# Substitutions in a minibinder against a Paenibacillus protein

The target was a multicopper oxidase domain-containing protein from Paenibacillus.

Target sequence: MPDNGQVQVYSKDIKELRIALGDGGAPEKLHKEGRVFDFTDYGTPKEDGISPDMKFDRTYDLVLGAIDINGKQSHHIPPMIVKEGEWIKVRMEHKLGSEHPMHLHGHLFKVLTKNGKPLTGSPIYADSILLFRGDVYEVAFQANNPGLWMLHCHNLGHAANGMSMMLNYEGVTTPFRVGTKPGNLPD

Starting minibinder sequence: GSFLMIEVDEDGNPIKITAEDDDGNRLTVIVLDDEDDPEMARLKLWLRRKGRREVLMNSIVMIREDVIRLARDIAEALKKGVVVRFI

Predicted starting complex, target first:
């Protein structure tokens, strides 16, 4: 996969629709003739009480490699461990590989910053966000749904080959591992 | 062949945008109501590469008016041949 991958969508009267995946795609020349959409700069700023400057109870740093998180895979990745009620910041940096759409089960997270900058538009909440190589996202969620949850790349080939980790609440356990009974696979 | 299909609601706002290139790669943008907050809506972006499973690239929740406007701007950009880069 090319190092500078991006998902780009463009069309010229259907006849020339191109969808560039994971490789930096469309020629830069098209940007001079039109607008580049950036959903993180979309809408109107609105205060929701969740900002990069708030105090977080825990912070996790995740470096996304080609098919790993922090250089590890699957059950070797230390889980995020949280306590009900806590505010959690997660920093995700796409360092290597193709694009990584990162998906968190059971929670919505708010995008705090993209590439070091606070959002300039409306608040964005998500349970799946796409990172291109070189992207750094900081996101926040409240631990408001006790359980054992997954965080994984939604490229399911990546997830199946090890790009999947757990979000665990203190005091919640299971005898089962990912991919066993009761069928807790990435989806 | 390539195509662009835009489904709209009764007010003319896009609720599903399907774009496919000549190679059979498909982008689908879906707008959904938020089940819990009528002032919010969700936008999902799915990508299906030819011969592969569909991948959920983005699932974002914003105030309804912004989601509607974002979906409309995506649809208009695709009609006009403007490059739409999601981040």
């Amino acid at each position: 996969m090319p190092d500078n991958g991006q998902v780009q969508v463009y069309s010229k009267d259907i006849k020339e629709l191109r969808i560039a995946l994971g490789d930096g795609g469309a020629p830069e020349k098209l940007h001079k003739e039109g607008r580049v959409f950036d959903f993180t700069d979309y809408g109107t700023p609105k205060e929701d009480g969740i900002s990069p400057d708030m105090k977080f109870d825990r912070t996790y740093d995740l470096v996304l490699g080609a098919i790993d998180i922090n250089g590890k895979q699957s059950h070797h990745i230390p889980p995020m461990i949280v306590k009900e009620g806590e505010w959690i910041k997660v920093r995700m940096e796409h360092k290597l590989g193709s694009e990584h759409p990162m998906h968190l089960h059971g929670h919505l997270f708010k995008v705090l910053t993209k590439n070091g900058k606070p959002l300039t538009g409306s608040p964005i909440y998500a349970d799946s966000i796409l990172l291109f190589r070189g992207d750094v996202y900081e996101v926040a969620f409240q631990a408001n749904n006790p359980g054992l949850w997954m965080l994984h790349c939604h490229n399911l080939g990546h997830a199946a080959n090890g790009m999947s980790m757990m979000l665990n609440y203190e005091g919640v356990t299971t005898p089962f591992r990912v991919g066993t009974k009761p069928g807790n696979l990435p989806d | 062949g390539s195509f662009l299909m835009i489904e709209v609601d009764e007010d003319g706002n896009p609720i599903k945008i399907t774009a496919e290139d000549d190679d059979g790669n498909r982008l689908t943008v879906i707008v959904l109501d938020d089940e819990d907050d009528p002032e919010m809506a969700r936008l999902k972006l799915w990508l299906r590469r030819k011969g592969r499973r569909e991948v959920l690239m983005n699932s974002i929740v914003m105030i309804r008016e912004d989601v509607i406007r974002l979906a409309r701007d995506i649809a208009e950009a695709l009609k006009k041949g403007v490059v739409v880069r999601f981040i």

All structures and binding outcomes here were computed, and none was checked by experiment.

## 1. L70S

According to the model, L70S likely weakened binding severely. Leu70, in the binder's first helix, had packed against the target's Phe39 and Tyr42, whereas the serine variant could not be placed with confidence. A small, polar side chain was probably a poor partner for these aromatic rings. The starting design remained the parent sequence.

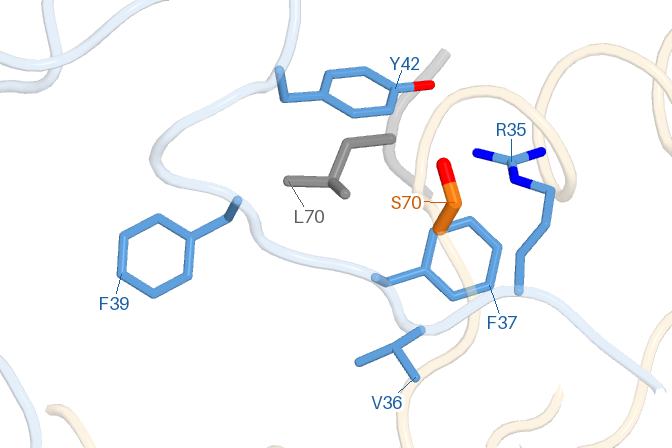
L70S laid onto the earlier pose near target Phe37, Phe39 and Tyr42, with the old side chain gray, the new one orange and target residues blue. In every panel, a dashed line is a polar contact in that particular model; some don't hold up in repeat predictions, and the text doesn't count them.

## 2. R85D

With R85D introduced, predicted affinity held roughly steady. Arg85, in the binder's sixth strand, had rested on target Gln8 and Val36. In a shifted pose, aspartate made a backbone hydrogen bond with Gln8, while the binder's helix lost packing on target Phe37. The positive charge appeared dispensable here, but reversing it brought no advantage, and the substitution was not kept.

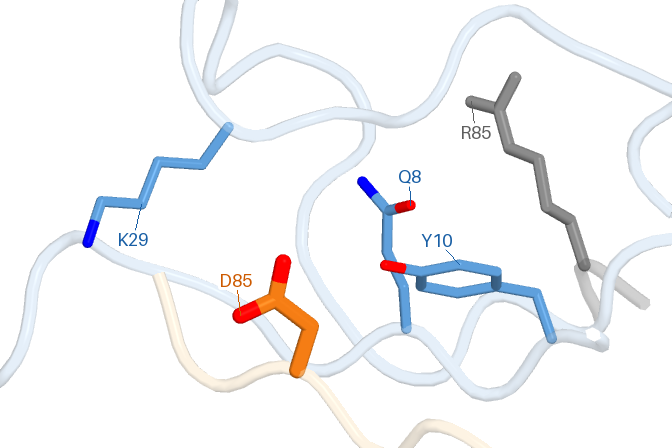
R85D near target Gln8, Tyr10 and Lys29, with the old binder laid onto the new pose.

## 3. L56S

The verdict on L56S was a predicted loss of binding strength. Leu56, in the binder's fifth strand, had packed on target Ser128 and His154, but serine only grazed Pro101. The neighboring binder residue, Met57, also lost its packing on Pro101. Serine presumably lacked the nonpolar bulk to fill the site, and leucine was retained.

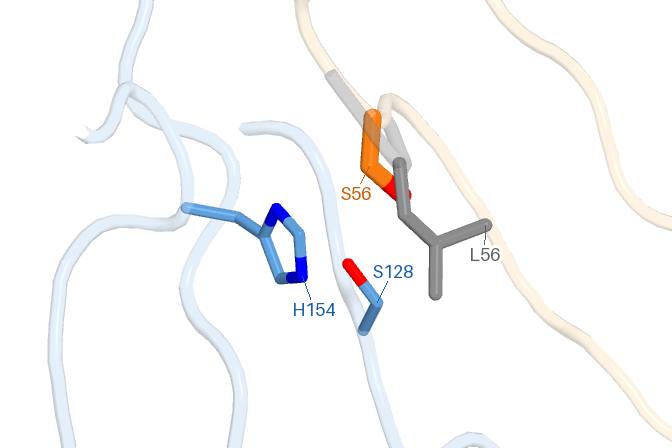
L56S with target Ser128 and His154.

## 4. V83E

The model indicated that V83E likely enhanced binding. Val83, in the sixth strand, had touched target Tyr10, Ala26 and His31. Glutamate instead lay against Arg18 and Leu30 and formed a backbone hydrogen bond with Arg35. Binder Asp21 and Ala77 also gained packing on Arg18 and Arg35, respectively.

An acidic side chain may have suited these arginine-rich surroundings, although Glu83 showed no salt bridge. The change of partners suggested that the strand had settled into a different position. This variant became the parent sequence.

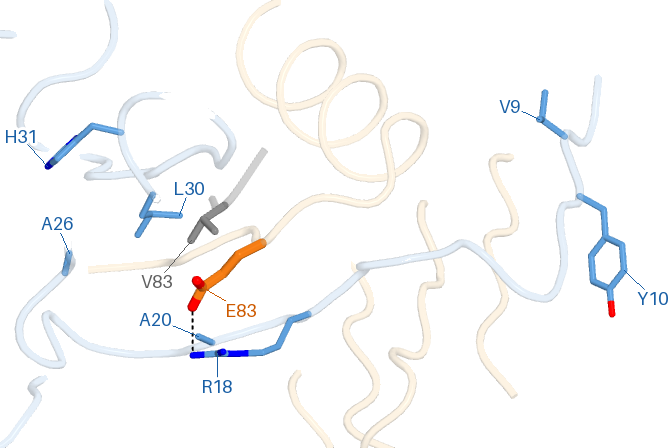
V83E with target Tyr10, Arg18, Ala26, Leu30 and His31.

## 5. I87L

Computed affinity fell when I87L was introduced. In the new parent sequence, the binder's terminal Ile87 packed on target Gly22, Val36 and Asp38, and its backbone hydrogen-bonded to Phe37 and Lys114. Leucine held no lasting contact, and the pose shifted. Because the two residues are isomers, shape probably mattered more than hydrophobicity. Ile87 stayed.

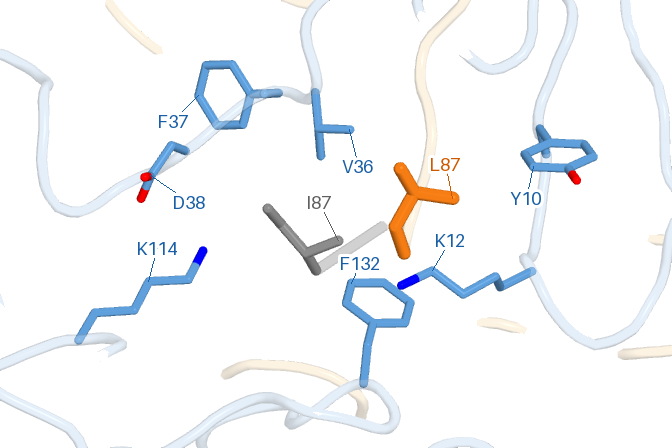
I87L with target Val36, Phe37, Asp38 and Lys114.

## 6. D66S

D66S was predicted to be strongly destabilizing for binding. Asp66, in the first helix, had hydrogen-bonded to target Ser122, and the variant yielded no reliable pose. Serine can also form hydrogen bonds, but it is shorter and uncharged, so the reach or charge of the carboxylate may have been needed. The substitution was discarded.

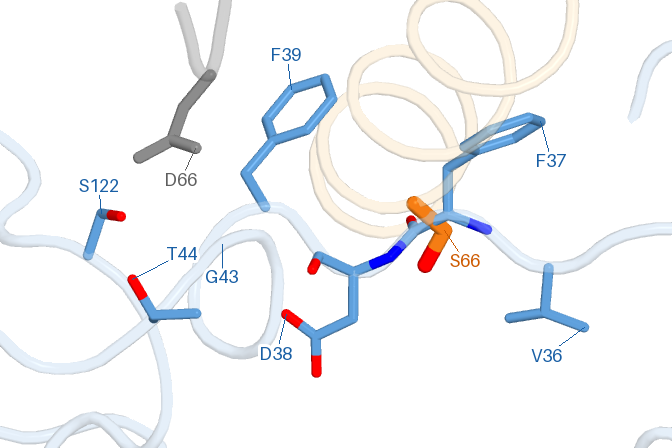
D66S laid onto the earlier pose, near target Phe39, Gly43 and Ser122.

## 7. K79R

By the model's account, K79R likely diminished binding. Neither lysine nor arginine at this helical position touched the target consistently. The pose nevertheless moved, and binder Ser2 and Asp21 lost hydrogen bonds to the backbone of target Ile14 and Ile19, respectively. Local contacts did not explain why so conservative a change had this effect. Lys79 was kept.

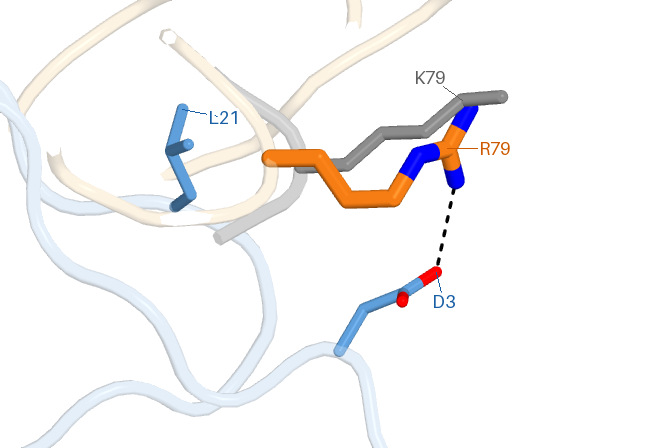
K79R near target Asp3 and Leu21, with the old binder laid onto the new pose.

## 8. I87Q

With I87Q in place, predicted affinity declined. Glutamine hydrogen-bonded to target Glu16 in an altered pose, giving up isoleucine's packing and its backbone pairing with Phe37. Binder Asp21 and Leu27 also came away from target Ile19. Together with I87L, this suggested that isoleucine's β-branched shape, which favors an extended backbone, helped seat the binder's end. The parent sequence was unchanged.

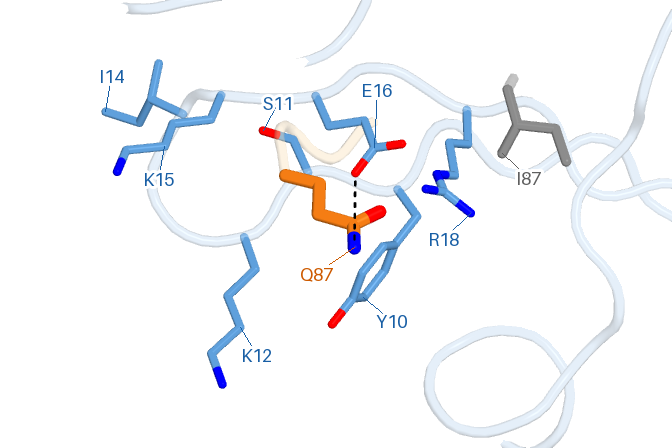
I87Q near target Lys15, Glu16 and Arg18, with the old binder laid onto the new pose.

## 9. F86T

F86T was judged unfavorable for binding in the prediction. Phe86, in the sixth strand, had packed among target Leu21, Phe37 and Phe39 while pairing through its backbone with Ala20 and Gly22. Threonine kept none of these contacts, and the binder shifted. Although threonine suits strands, it probably could not replace a large ring in this hydrophobic cluster. Phe86 was retained.

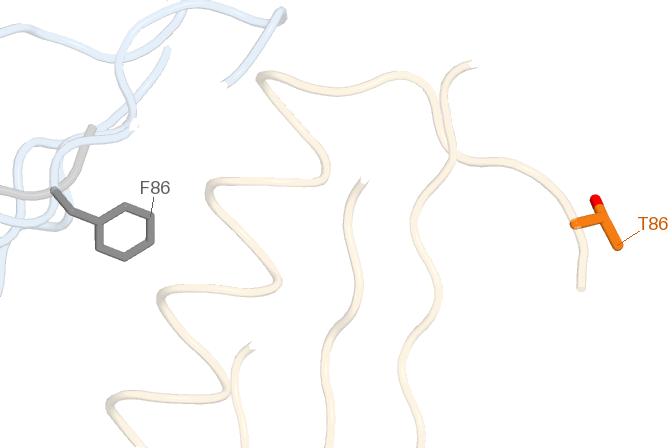
F86T with the old binder laid onto the new pose, where no target residue was close enough to draw.

## 10. V84L

The modelling suggested that V84L reduced binding. Val84, in the same strand, had formed backbone hydrogen bonds with target Arg18 and Ala20 and packed on Phe37. The pose changed, leaving leucine without a stable contact. Its extra length and lack of β-branching may have disturbed the strand pairing, and the variant was set aside.

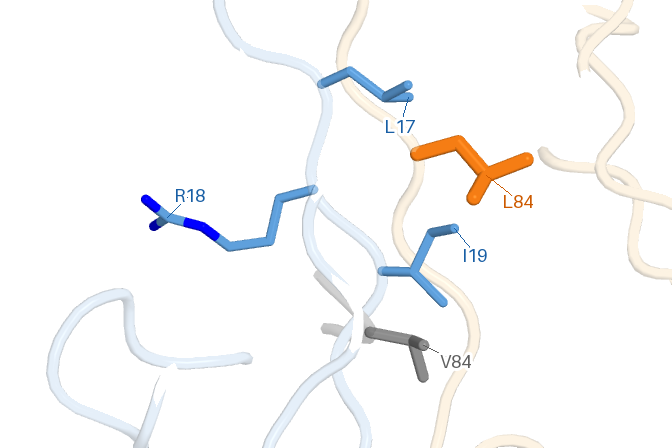
V84L near target Leu17, Arg18 and Ile19, with the old binder laid onto the new pose.

## 11. V55A

On introduction of V55A, predicted affinity rose. Val55, in the fifth strand, had packed on target Pro101, whereas alanine merely brushed His154. The gains appeared nearby: binder Trp46 packed on His154, and Leu56 gained both packing and a backbone hydrogen bond with target Ser128. Binder Ile87 lost its bond to target Lys114.

The smaller side chain may have let its neighbors settle closer to the target. The variant, carrying V83E/V55A, became the parent sequence.

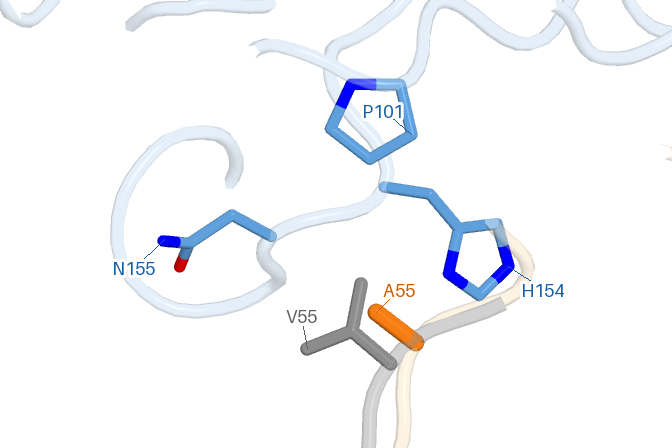
V55A with target Pro101, His154 and Asn155.

## 12. G12F

The computed verdict on G12F was weaker binding. Neither residue at this binder loop position made persistent target contact, but the pose shifted, and binder Ser2 and Leu4 lost backbone pairing with target Asp13 and Ser11, respectively. Glycine may have permitted a turn that positioned the first strand, a geometry less accessible to phenylalanine. Gly12 stayed.

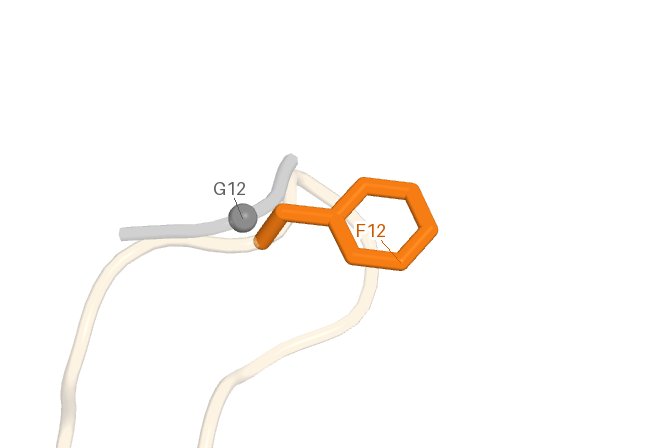
G12F, with no target residue close enough to draw.

## 13. R49W

From the model's results, R49W likely impaired binding greatly. Arg49, in a binder loop, had formed a salt bridge with target Glu99, and no credible pose emerged with tryptophan. The rigid, neutral indole could not reproduce that charge pairing and may also have been hard to accommodate. Arginine was kept.

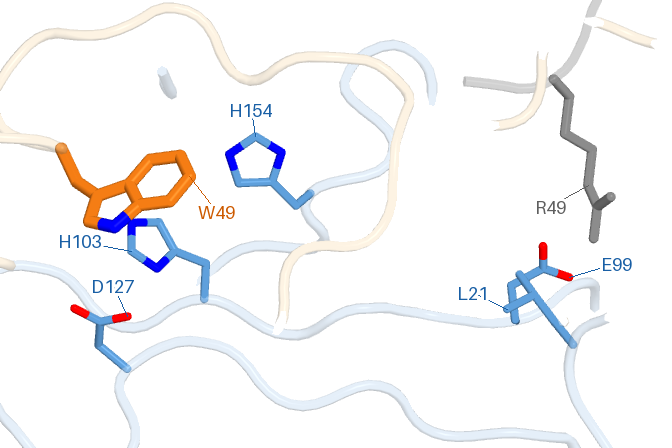
R49W laid onto the earlier pose, near target Leu21, Glu99 and His154.

## 14. I60W

With I60W introduced, computed affinity dropped sharply. Ile60, in the fifth strand, had packed against target Phe39 and Ile124, but the variant's placement was uncertain. Tryptophan preserved the hydrophobic character, so its bulk was the likelier problem in a strand held against the target by backbone hydrogen bonds. It was not carried forward.

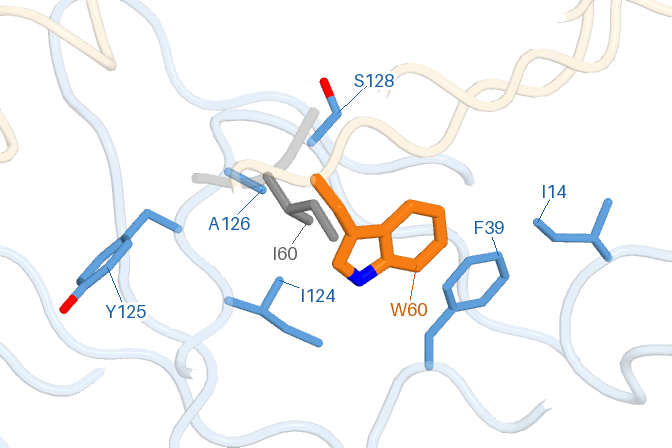
I60W with target Phe39, Ile124 and Tyr125.

## 15. L56Y

L56Y was rated as highly destabilizing for the modelled complex. Leucine had packed on target Ser128 and His154 and bonded to both through its backbone. Tyrosine instead hydrogen-bonded to Glu99 and lay on Pro101 and Leu130, while binder Met57 lost packing on target Leu21 and Pro101. The ring apparently intruded on its neighbor's site. With serine also unfavorable, the position seemed to call for a medium-sized aliphatic residue, and Leu56 remained.

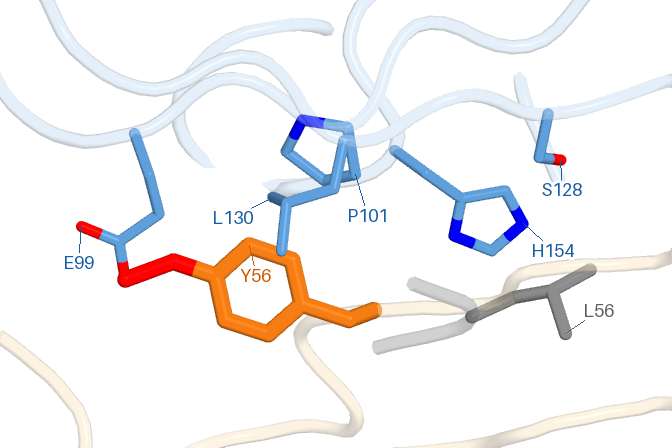
L56Y with target Glu99, Pro101, Ser128, Leu130 and His154.

## 16. E20D

According to the model, E20D likely had little effect on binding. Glu20, in the binder's second strand, had only skimmed target Leu17 and Ile19, and aspartate skimmed Leu17 alone. Binder Asp22 gained a backbone hydrogen bond with Leu17 while binder Gly81 lost one. Shortening a peripheral side chain without changing its charge seemed to matter little, and the parent sequence stood.

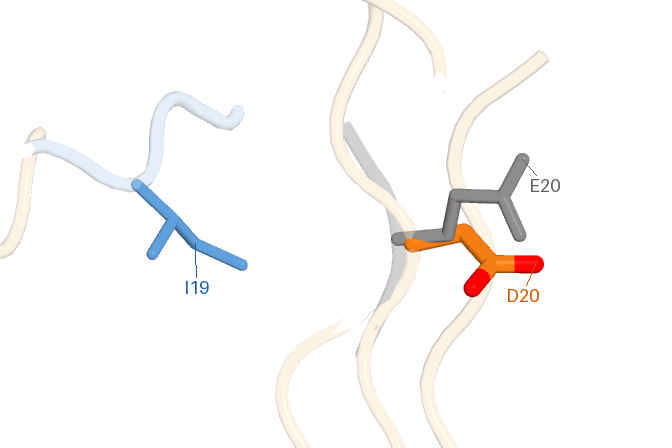
E20D with target Ile19.

## The final design and what the target favored

The best design carried V83E/V55A. It had a confidently modelled interface and was predicted to bind far better than the starting design.

Final sequence: GSFLMIEVDEDGNPIKITAEDDDGNRLTVIVLDDEDDPEMARLKLWLRRKGRREALMNSIVMIREDVIRLARDIAEALKKGVEVRFI

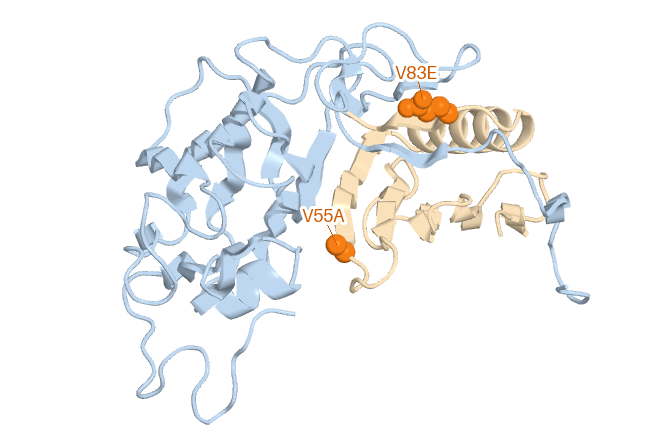
The whole final complex, with the target pale blue, the binder pale orange and the side chains that differ from the start shown as orange spheres.

The predictions favored a binder that paired its strands with the target's backbone: the first along target residues 6 to 13, the fifth along 125 to 130, and the sixth between 18 to 22 and 35 to 37. Closely fitted hydrophobic side chains accompanied this pairing. Binder Ile60, Leu70, Val84 and Phe86 covered the aromatic patch around target Phe37 and Phe39, Ile87 secured the chain's end, and Leu56 fitted against target Ser128 and His154, with a small alanine preferred at binder position 55.

Among polar residues, the predictions favored binder Arg49 opposite target Glu99, Asp66 opposite Ser122, and Glu83 near Arg18 and Arg35. They disfavored small polar replacements at binder positions 56, 66, 70 and 86, and large aromatics at 49, 56 and 60. Even conservative changes at 79, 84 and 87, or replacement of the loop's Gly12, weakened predicted binding, so neither chemical similarity nor a lack of target contact made a substitution safe.